# Fitting a nanobody to N-acetylglutamate synthase

The binder covers a patch of strands and adjoining loops on N-acetylglutamate synthase from Pseudomonadota, where nonpolar side chains lie among lysines, a glutamate and other polar groups. The binder is a nanobody of 125 residues, with three variable loops called CDR1, CDR2 and CDR3.

Target sequence: MNLNLNNKKFVNAKNTSNGEVSHETVFNYYQVGECIEATYSGGSITNGHLLGFMTSEKTFTMAYHHINQMNELRIGECNTEIEIQANGKIKLIENWQWRNGDCSTGESILIEI

Starting design: AVQLQASGGGFVQPGGSLRLSCAASGFPFGLVYMGWFRQAPGKEREFVSAISGDGGTTYYADSVKGRFTISRDNSKNTVYLQMNSLRAEDTATYYCAALLDVDADQRDQEAYHYWGQGTQVTVSS

Computed backbone of the complex, before any changes:
């Protein structure tokens, strides 16, 4: 099965409390070959971007950065597992870490809409 | 914007029936689980029932099995809860909610993404 994130939209279904992405944040993903990009905004996030690449048939690593509603630049890295849900929509399981601030780790789930 | 509007609550005698409705907008209704939860005064919110996007799978709390029936009409973006044989302990505010991650635990309120404002059900003689 060829997993392809190109032109897919995602919303956050779950995030640990130290994260800034919420249910109001919408992600627009793009993919060319193994290269993955996305933009995101909504909720406490004014504008965000990520760039990454596939690390296996169903995993990728990426770096992200965004400006939050407090005008703070937040940066981090994430390892993501791609799953196909029972209804055929994609689920992204994210294990992320801030690379500024307290450098804490977290987990989140994105669901294709 | 996402909206979940619960209605149909009211006062009813023990043994009576009520039908709750929850009208939804702003998300792909037919792709997600819809659930009902309730909260009595001074108690934690608890799971009542859930139904899959196509209506083919349903879940019920043990306390309501055989008395409550969940259903949905995807042409009207509405989920229903038919409550029969009502008891005093069913008195609560009833909330509808949407679960976008269909592989999550349908009974876990923290998995639900969108929530309605609730409708009051009071069972009293």
């Amino acid at each position: 099965m060829n997993l392809n994130l190109n032109n897919k939209k995602f919303v956050n279904a779950k995030n640990t409390s130290n994260g800034e992405v919420s249910h109001e944040t919408v992600f627009n993903y793009y993919q060319v070959g193994e290269c993955i990009e996305a933009t995101y905004s909504g909720g406490s996030i004014t504008n965000g971007h990520l760039l990454g690449f596939m690390t296996s048939e169903k995993t990728f690593t990426m770096a992200y950065h965004h400006i939050n509603q407090m005008n703070e630049l937040r940066i981090g890295e994430c390892n993501t597992e791609i799953e196909i849900q029972a209804n055929g929509k994609i689920k992204l399981i994210e294990n992320w870490q801030w690379r500024n601030g307290d450098c804490s780790t977290g987990e989140s789930i994105l669901i294709e809409i | 914007a996402v909206q979940l509007q619960a209605s149909g609550g009211g006062f009813v005698q023990p043994g009576g029936s009520l039908r709750l409705s929850c009208a939804a907008s702003g998300f792909p209704f037919g792709l997600v689980y819809m659930g009902w939860f309730r909260q009595a005064p001074g108690k934690e919110r608890e799971f009542v029932s859930a139904i899959s996007g196509d209506g083919g799978t349903t879940y019920y709390a043990d306390s309501v099995k055989g008395r409550f029936t969940i259903s949905r009409d995807n042409s009207k973006n509405t989920v229903y809860l038919q409550m029969n044989s009502l008891r005093a302990e069913d008195t609560a505010t009833y909330y509808c909610a949407a679960l976008l991650d269909v592989d999550a635990d349908q009974r876990d309120q923290e998995a639900y993404h969108y929530w309605g404002q609730g409708t009051q059900v009071t069972v009293s003689s």

All structures and binding outcomes here are computed, and none is measured in the laboratory. Residues are numbered sequentially along each chain, without an antibody numbering scheme.

At the start, binder L31 in CDR1 meets target N87 and K89. CDR3 supplies the rest: binder L100 to D103 lie by target I111, K91, Q85 and E83, and binder H113 meets target N12 and H23. Each variant is made from the best design so far and compared with it.

## Variant 1

Problem: Does D101L+V102Q leave the binder's predicted affinity intact?

Solution: No, predicted affinity drops. Binder D101 originally forms a salt bridge with target K91 and touches target I111, while binder V102 rests against target Q85 with a backbone hydrogen bond. The variant cannot be placed reliably on the target. Losing the charge pair may contribute, but the two changes cannot be separated, and neither is kept.

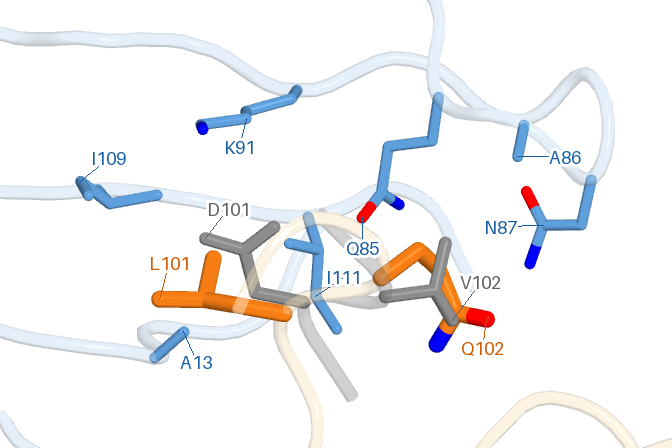
D101L+V102Q near target Q85, K91 and I111, with old side chains in gray, new ones in orange and target residues in blue. Each close-up shows one of several predicted models, with close polar atoms joined by dashes; only those that persist from model to model count as bonds in the text.

## Variant 2

Problem: What happens to modelled binding when the binder carries L100T?

Solution: Binding is predicted to deteriorate. Binder L100 makes a nonpolar contact with target I111. Threonine is shorter and more polar, so it may cover that side chain poorly, though no dependable structure emerges to show this.

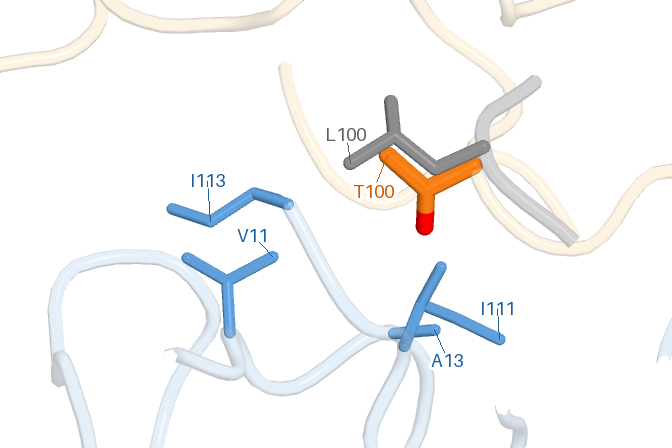
L100T beside target V11, I111 and I113.

## Variant 3

Problem: Does D101T hurt predicted binding?

Solution: Yes, it hurts. Threonine can form hydrogen bonds, but it lacks the negative charge that binder D101 offers target K91. The variant's placement is uncertain, so the lost salt bridge is an inferred cause.

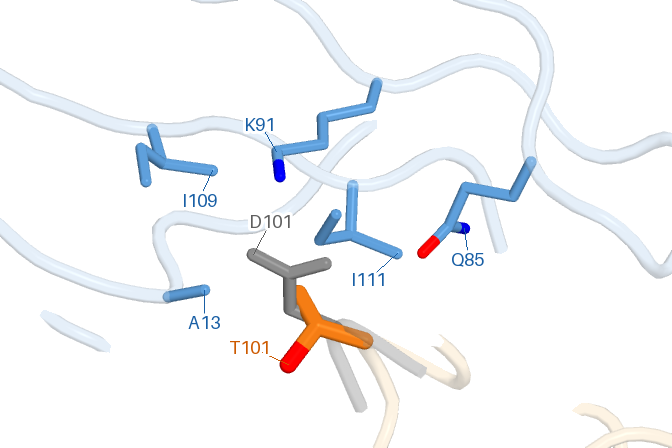
D101T with target K91, I109 and I111.

## Variant 4

Problem: True or false: L100Y would outperform the best design so far in computed binding.

Solution: False, it would underperform. Tyrosine puts a broad ring and a hydroxyl where binder L100 meets target I111. Its contacts cannot be assigned, but extra bulk alone appears to be no advantage.

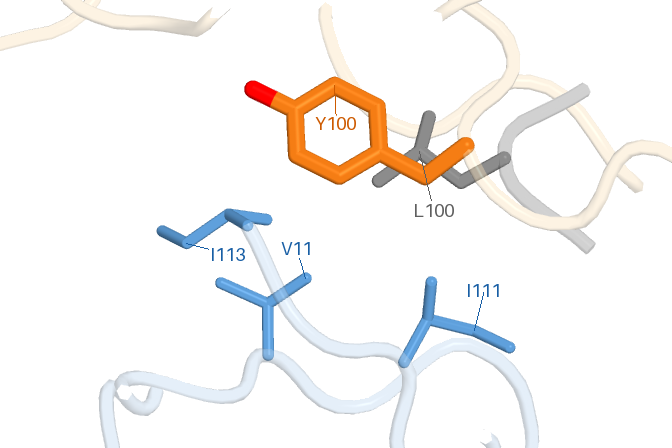
L100Y next to target V11, I111 and I113.

## Variant 5

Problem: Does predicted affinity survive L100I+Y114L intact?

Solution: No, it falls. Binder L100 touches target I111, whereas binder Y114 has no consistent target contact. Isoleucine's different branching could spoil the fit, or removing the tyrosine could disturb CDR3. Without a reliable complex or separate changes, both readings remain open.

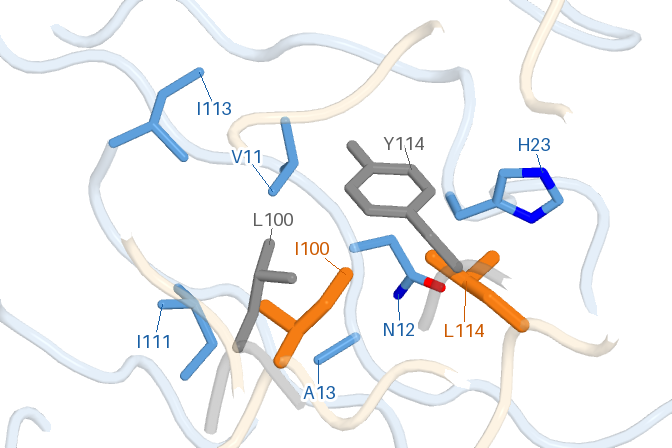
L100I+Y114L with target V11, H23 and I111.

## Variant 6

Problem: How does modelled binding respond to L100V+H113F?

Solution: It is expected to weaken. Valine shortens the binder side chain that reaches target I111. Phenylalanine lacks the ring nitrogens of binder H113, which hydrogen-bonds to the backbone of target N12 and H23. Either change could matter, and the new arrangement is unresolved.

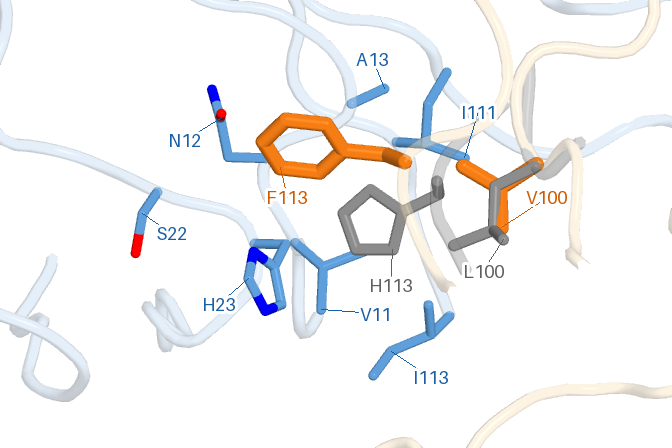
L100V+H113F near target N12, H23 and I111.

## Variant 7

Problem: Is L100F predicted to hurt binding?

Solution: Yes, modelled binding suffers. Phenylalanine is nonpolar like the leucine it replaces against target I111, yet the variant finds no convincing position. This suggests that shape matters at binder position 100 as well as hydrophobicity.

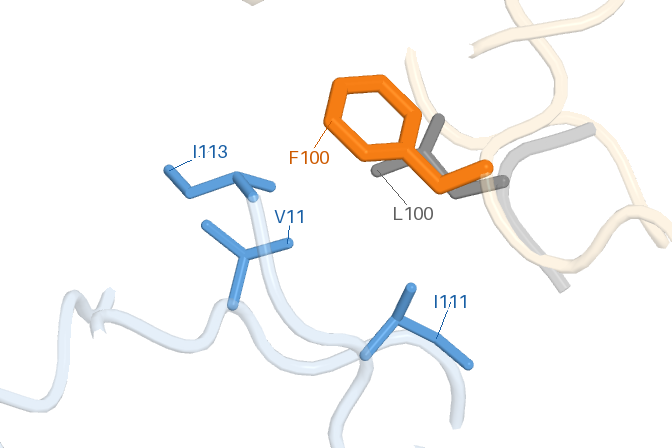
L100F facing target V11, I111 and I113.

## Variant 8

Problem: True or false: V102S would beat the best design so far in predicted binding.

Solution: False, it would fall short. Serine could in principle keep the backbone hydrogen bond between binder V102 and target Q85, but it offers less nonpolar surface to lay against that residue. Poorer packing is plausible, although the complex is too uncertain to confirm it.

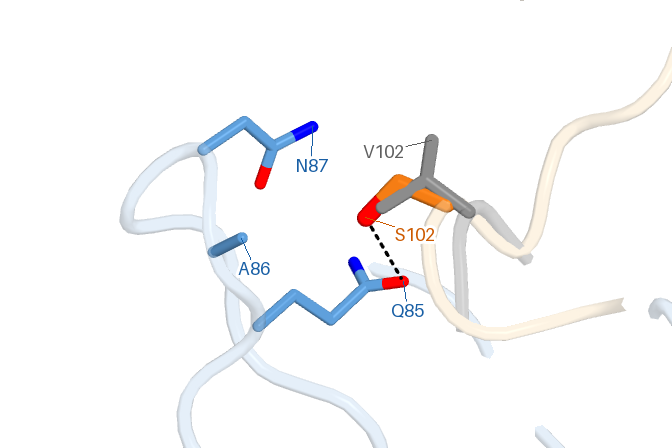
V102S alongside target Q85, A86 and N87.

## Variant 9

Problem: Does D101N preserve the binder's computed affinity?

Solution: No, computed affinity drops, and the starting design remains the best so far. Asparagine is close to aspartate in size and shape but is neutral. Although its contacts are undetermined, this comparison points to the value of a negative charge opposite target K91.

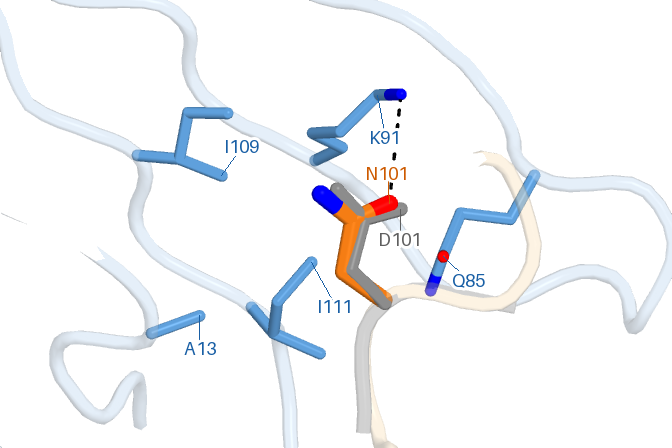
D101N near target Q85, K91 and I111.

## Variant 10

Problem: What happens to predicted binding with G53Y+H113I?

Solution: It improves greatly, and both changes are carried forward. Binder G53 in CDR2 has no lasting target contact, whereas Y53 lies against target N87 and hydrogen-bonds to the backbone of target A86. Binder I113 gives up histidine's hydrogen bonds to target N12 and H23, but still touches H23 and adds target A13. Added packing at two separate sites may explain the gain, though neither change can be credited alone.

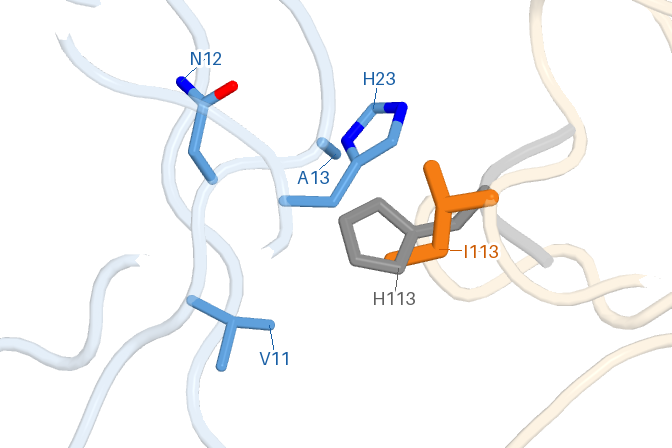
H113I among target V11, N12, A13 and H23.

## Variant 11

Problem: Does L100F hurt modelled binding now that the binder carries G53Y+H113I?

Solution: Yes, it hurts here too, so leucine stays. Binder F100 retains the contact with target I111 and also reaches target V11 and I113. These wider contacts do not explain the decline, and they show that touching more residues need not mean a better fit.

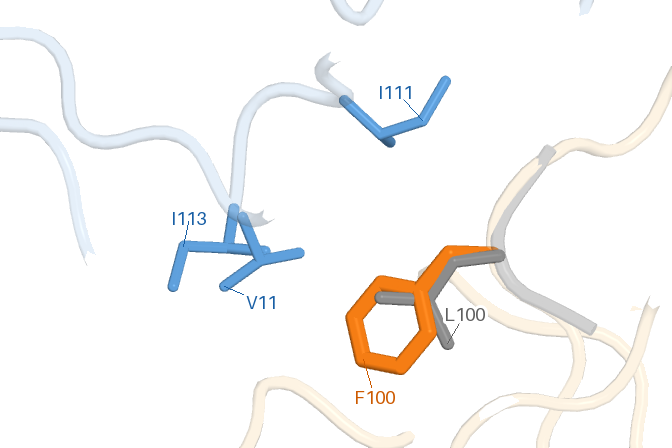
L100F with target V11, I111 and I113.

## Variant 12

Problem: True or false: L100F+D101L is predicted to bind better than the best design so far.

Solution: False, it would underperform by a wide margin. Binder F100 touches target I111 and I113 and gains a backbone hydrogen bond to target Q85. Binder L101 lies against target A13, K91, I109 and I111, but the salt bridge is gone. The loss exceeds that of L100F alone, suggesting that nonpolar contact cannot replace the charge pair.

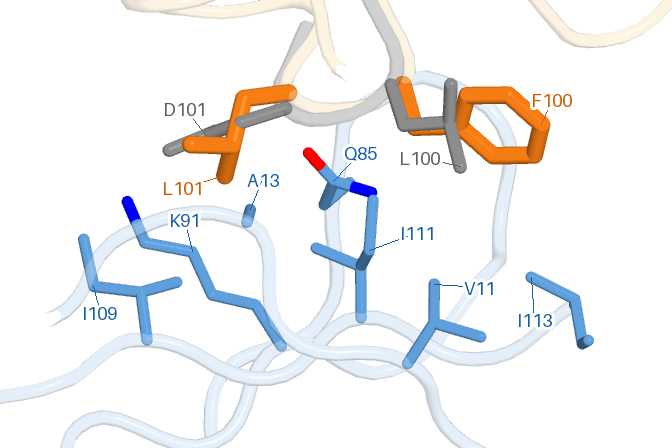
L100F+D101L amid target A13, Q85, K91, I109 and I111.

## Variant 13

Problem: Does Y53F leave predicted affinity intact?

Solution: Yes, it stays about the same, and tyrosine is retained. Removing the hydroxyl from binder Y53 removes the hydrogen bond to the backbone of target A86, while the ring still rests on target N87. That hydrogen bond therefore seems to contribute little.

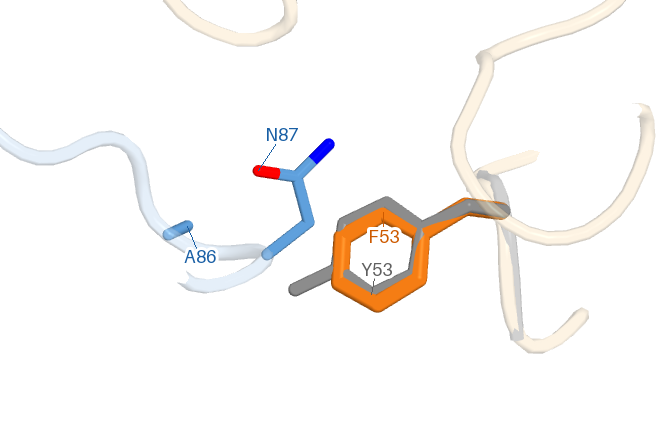
Y53F beside target A86 and N87.

## Variant 14

Problem: What becomes of modelled binding when the binder carries V102I?

Solution: Binding is predicted to improve, and the change is kept. Binder I102 preserves valine's backbone hydrogen bond and packing with target Q85, and also reaches target N87. Isoleucine branches near the backbone as valine does but has one more carbon, which probably extends the fit without disturbing it.

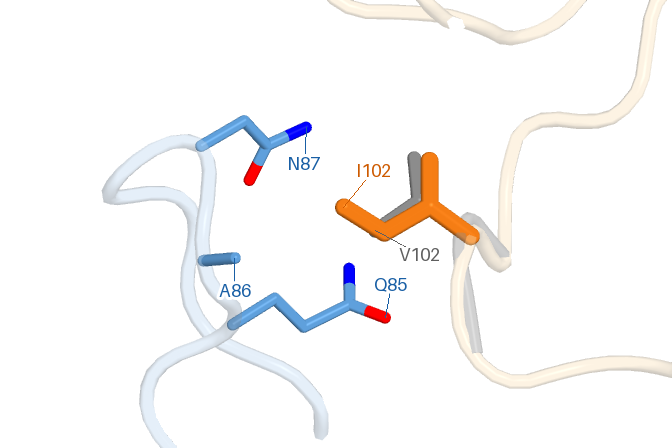
V102I next to target Q85, A86 and N87.

## Variant 15

Problem: Does L100N harm the binder's predicted binding?

Solution: Yes, severely. A polar amide replaces the leucine against target I111, and no trustworthy complex results. Burying an amide without hydrogen-bond partners is costly, which may be why it suits this nonpolar spot so poorly.

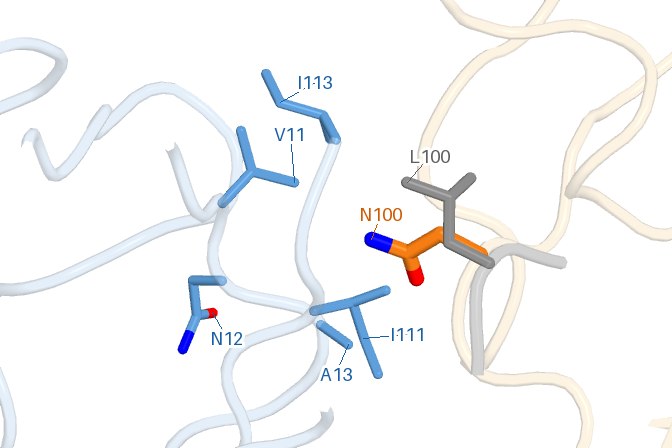
L100N near target V11, A13 and I111.

## Variant 16

Problem: True or false: I102N+D103N would surpass the best design so far in computed binding.

Solution: False, it would do far worse. Binder N102 keeps the contacts with target Q85 but loses target N87. In the best design so far, binder D103 forms a salt bridge with target K91 despite lying near the like charge of target E83. Binder N103 only grazes these two and target Q85. Any relief of repulsion seems outweighed by lost packing, lost attraction or both.

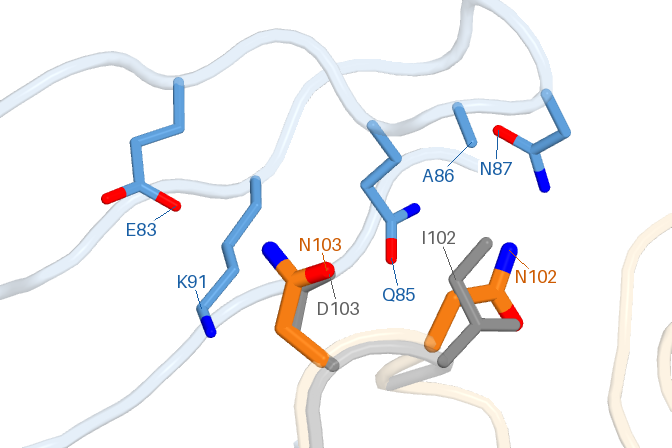
I102N+D103N with target E83, Q85, N87 and K91.

## Variant 17

Problem: Does L31S leave modelled affinity where it is?

Solution: No, modelled affinity actually increases, and the change is carried forward. Binder S31, like leucine, makes a backbone hydrogen bond to target N87 and touches target K89. The new contact is nearby, where binder P28 now meets target K89. The smaller side chain may let CDR1 settle closer to the target.

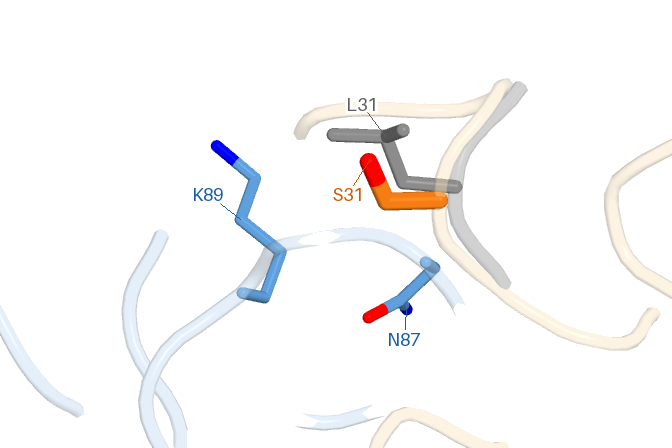
L31S beside target N87 and K89.

## Variant 18

Problem: What happens to computed binding with D101Y+D103F?

Solution: It deteriorates sharply. Both binder aspartates pair with target K91, and both give way to bulky, uncharged rings. The variant has no reliable placement, so lost attraction and crowding are possible causes that cannot be told apart.

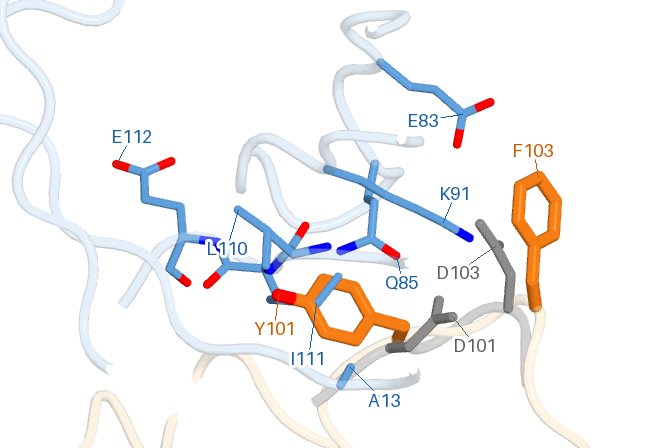
D101Y+D103F laid onto the earlier design's pose, near target E83, K91 and I111.

## Variant 19

Problem: Does Y53W hurt predicted binding?

Solution: No, it is essentially unchanged, and tyrosine stays. By now binder Y53 touches target N87 without its earlier hydrogen bond. Tryptophan keeps that contact and adds target A86, to no evident benefit. Together with Y53F, this suggests that any of the three aromatic side chains serves.

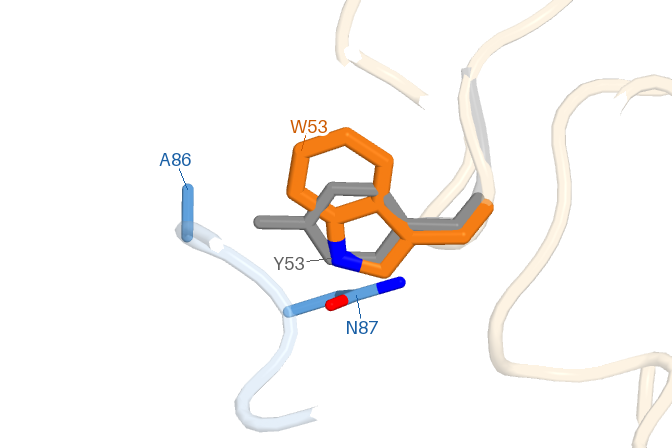
Y53W alongside target A86 and N87.

## The best design and what the target favors

The best design overall is variant 17, which carries L31S+G53Y+V102I+H113I. It is predicted to bind far better than the start, and its interface is modelled with confidence.

Final sequence: AVQLQASGGGFVQPGGSLRLSCAASGFPFGSVYMGWFRQAPGKEREFVSAISYDGGTTYYADSVKGRFTISRDNSKNTVYLQMNSLRAEDTATYYCAALLDIDADQRDQEAYIYWGQGTQVTVSS

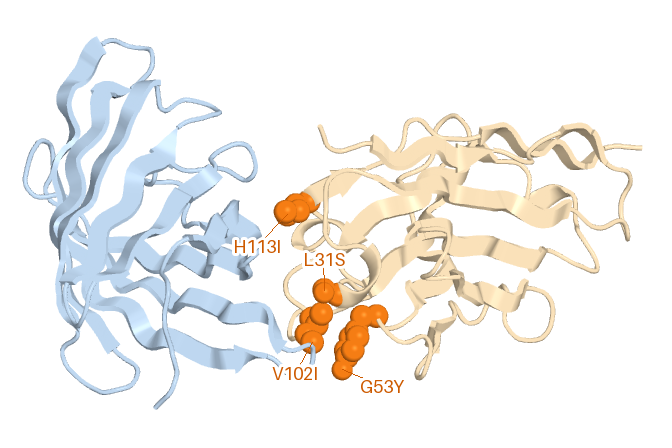
The whole final complex, with the target in pale blue, the binder in pale orange and side chains that differ from the start as orange spheres.

In CDR3, the predictions favor closely fitted aliphatic side chains beside negative charges. Binder position 100 prefers leucine against target I111 over every replacement tried. Aspartates at binder positions 101 and 103 pair with target K91, with firmer evidence for 101 because 103 is never changed alone. Isoleucine at binder position 102 spans target Q85, A86 and N87.

Around that core, the predictions favor an aromatic ring at binder position 53 against target N87 and isoleucine at binder position 113 against target A13 and H23, although their benefit is seen only as a pair. A small serine is preferred to leucine at binder position 31, with binder P28 resting on target K89 and I113.

The predictions argue against removing the charges opposite target K91, placing polar or aromatic side chains at binder position 100, and making binder position 102 polar. Extra contacts alone are a poor guide on this surface, where shape and charge appear to count for more.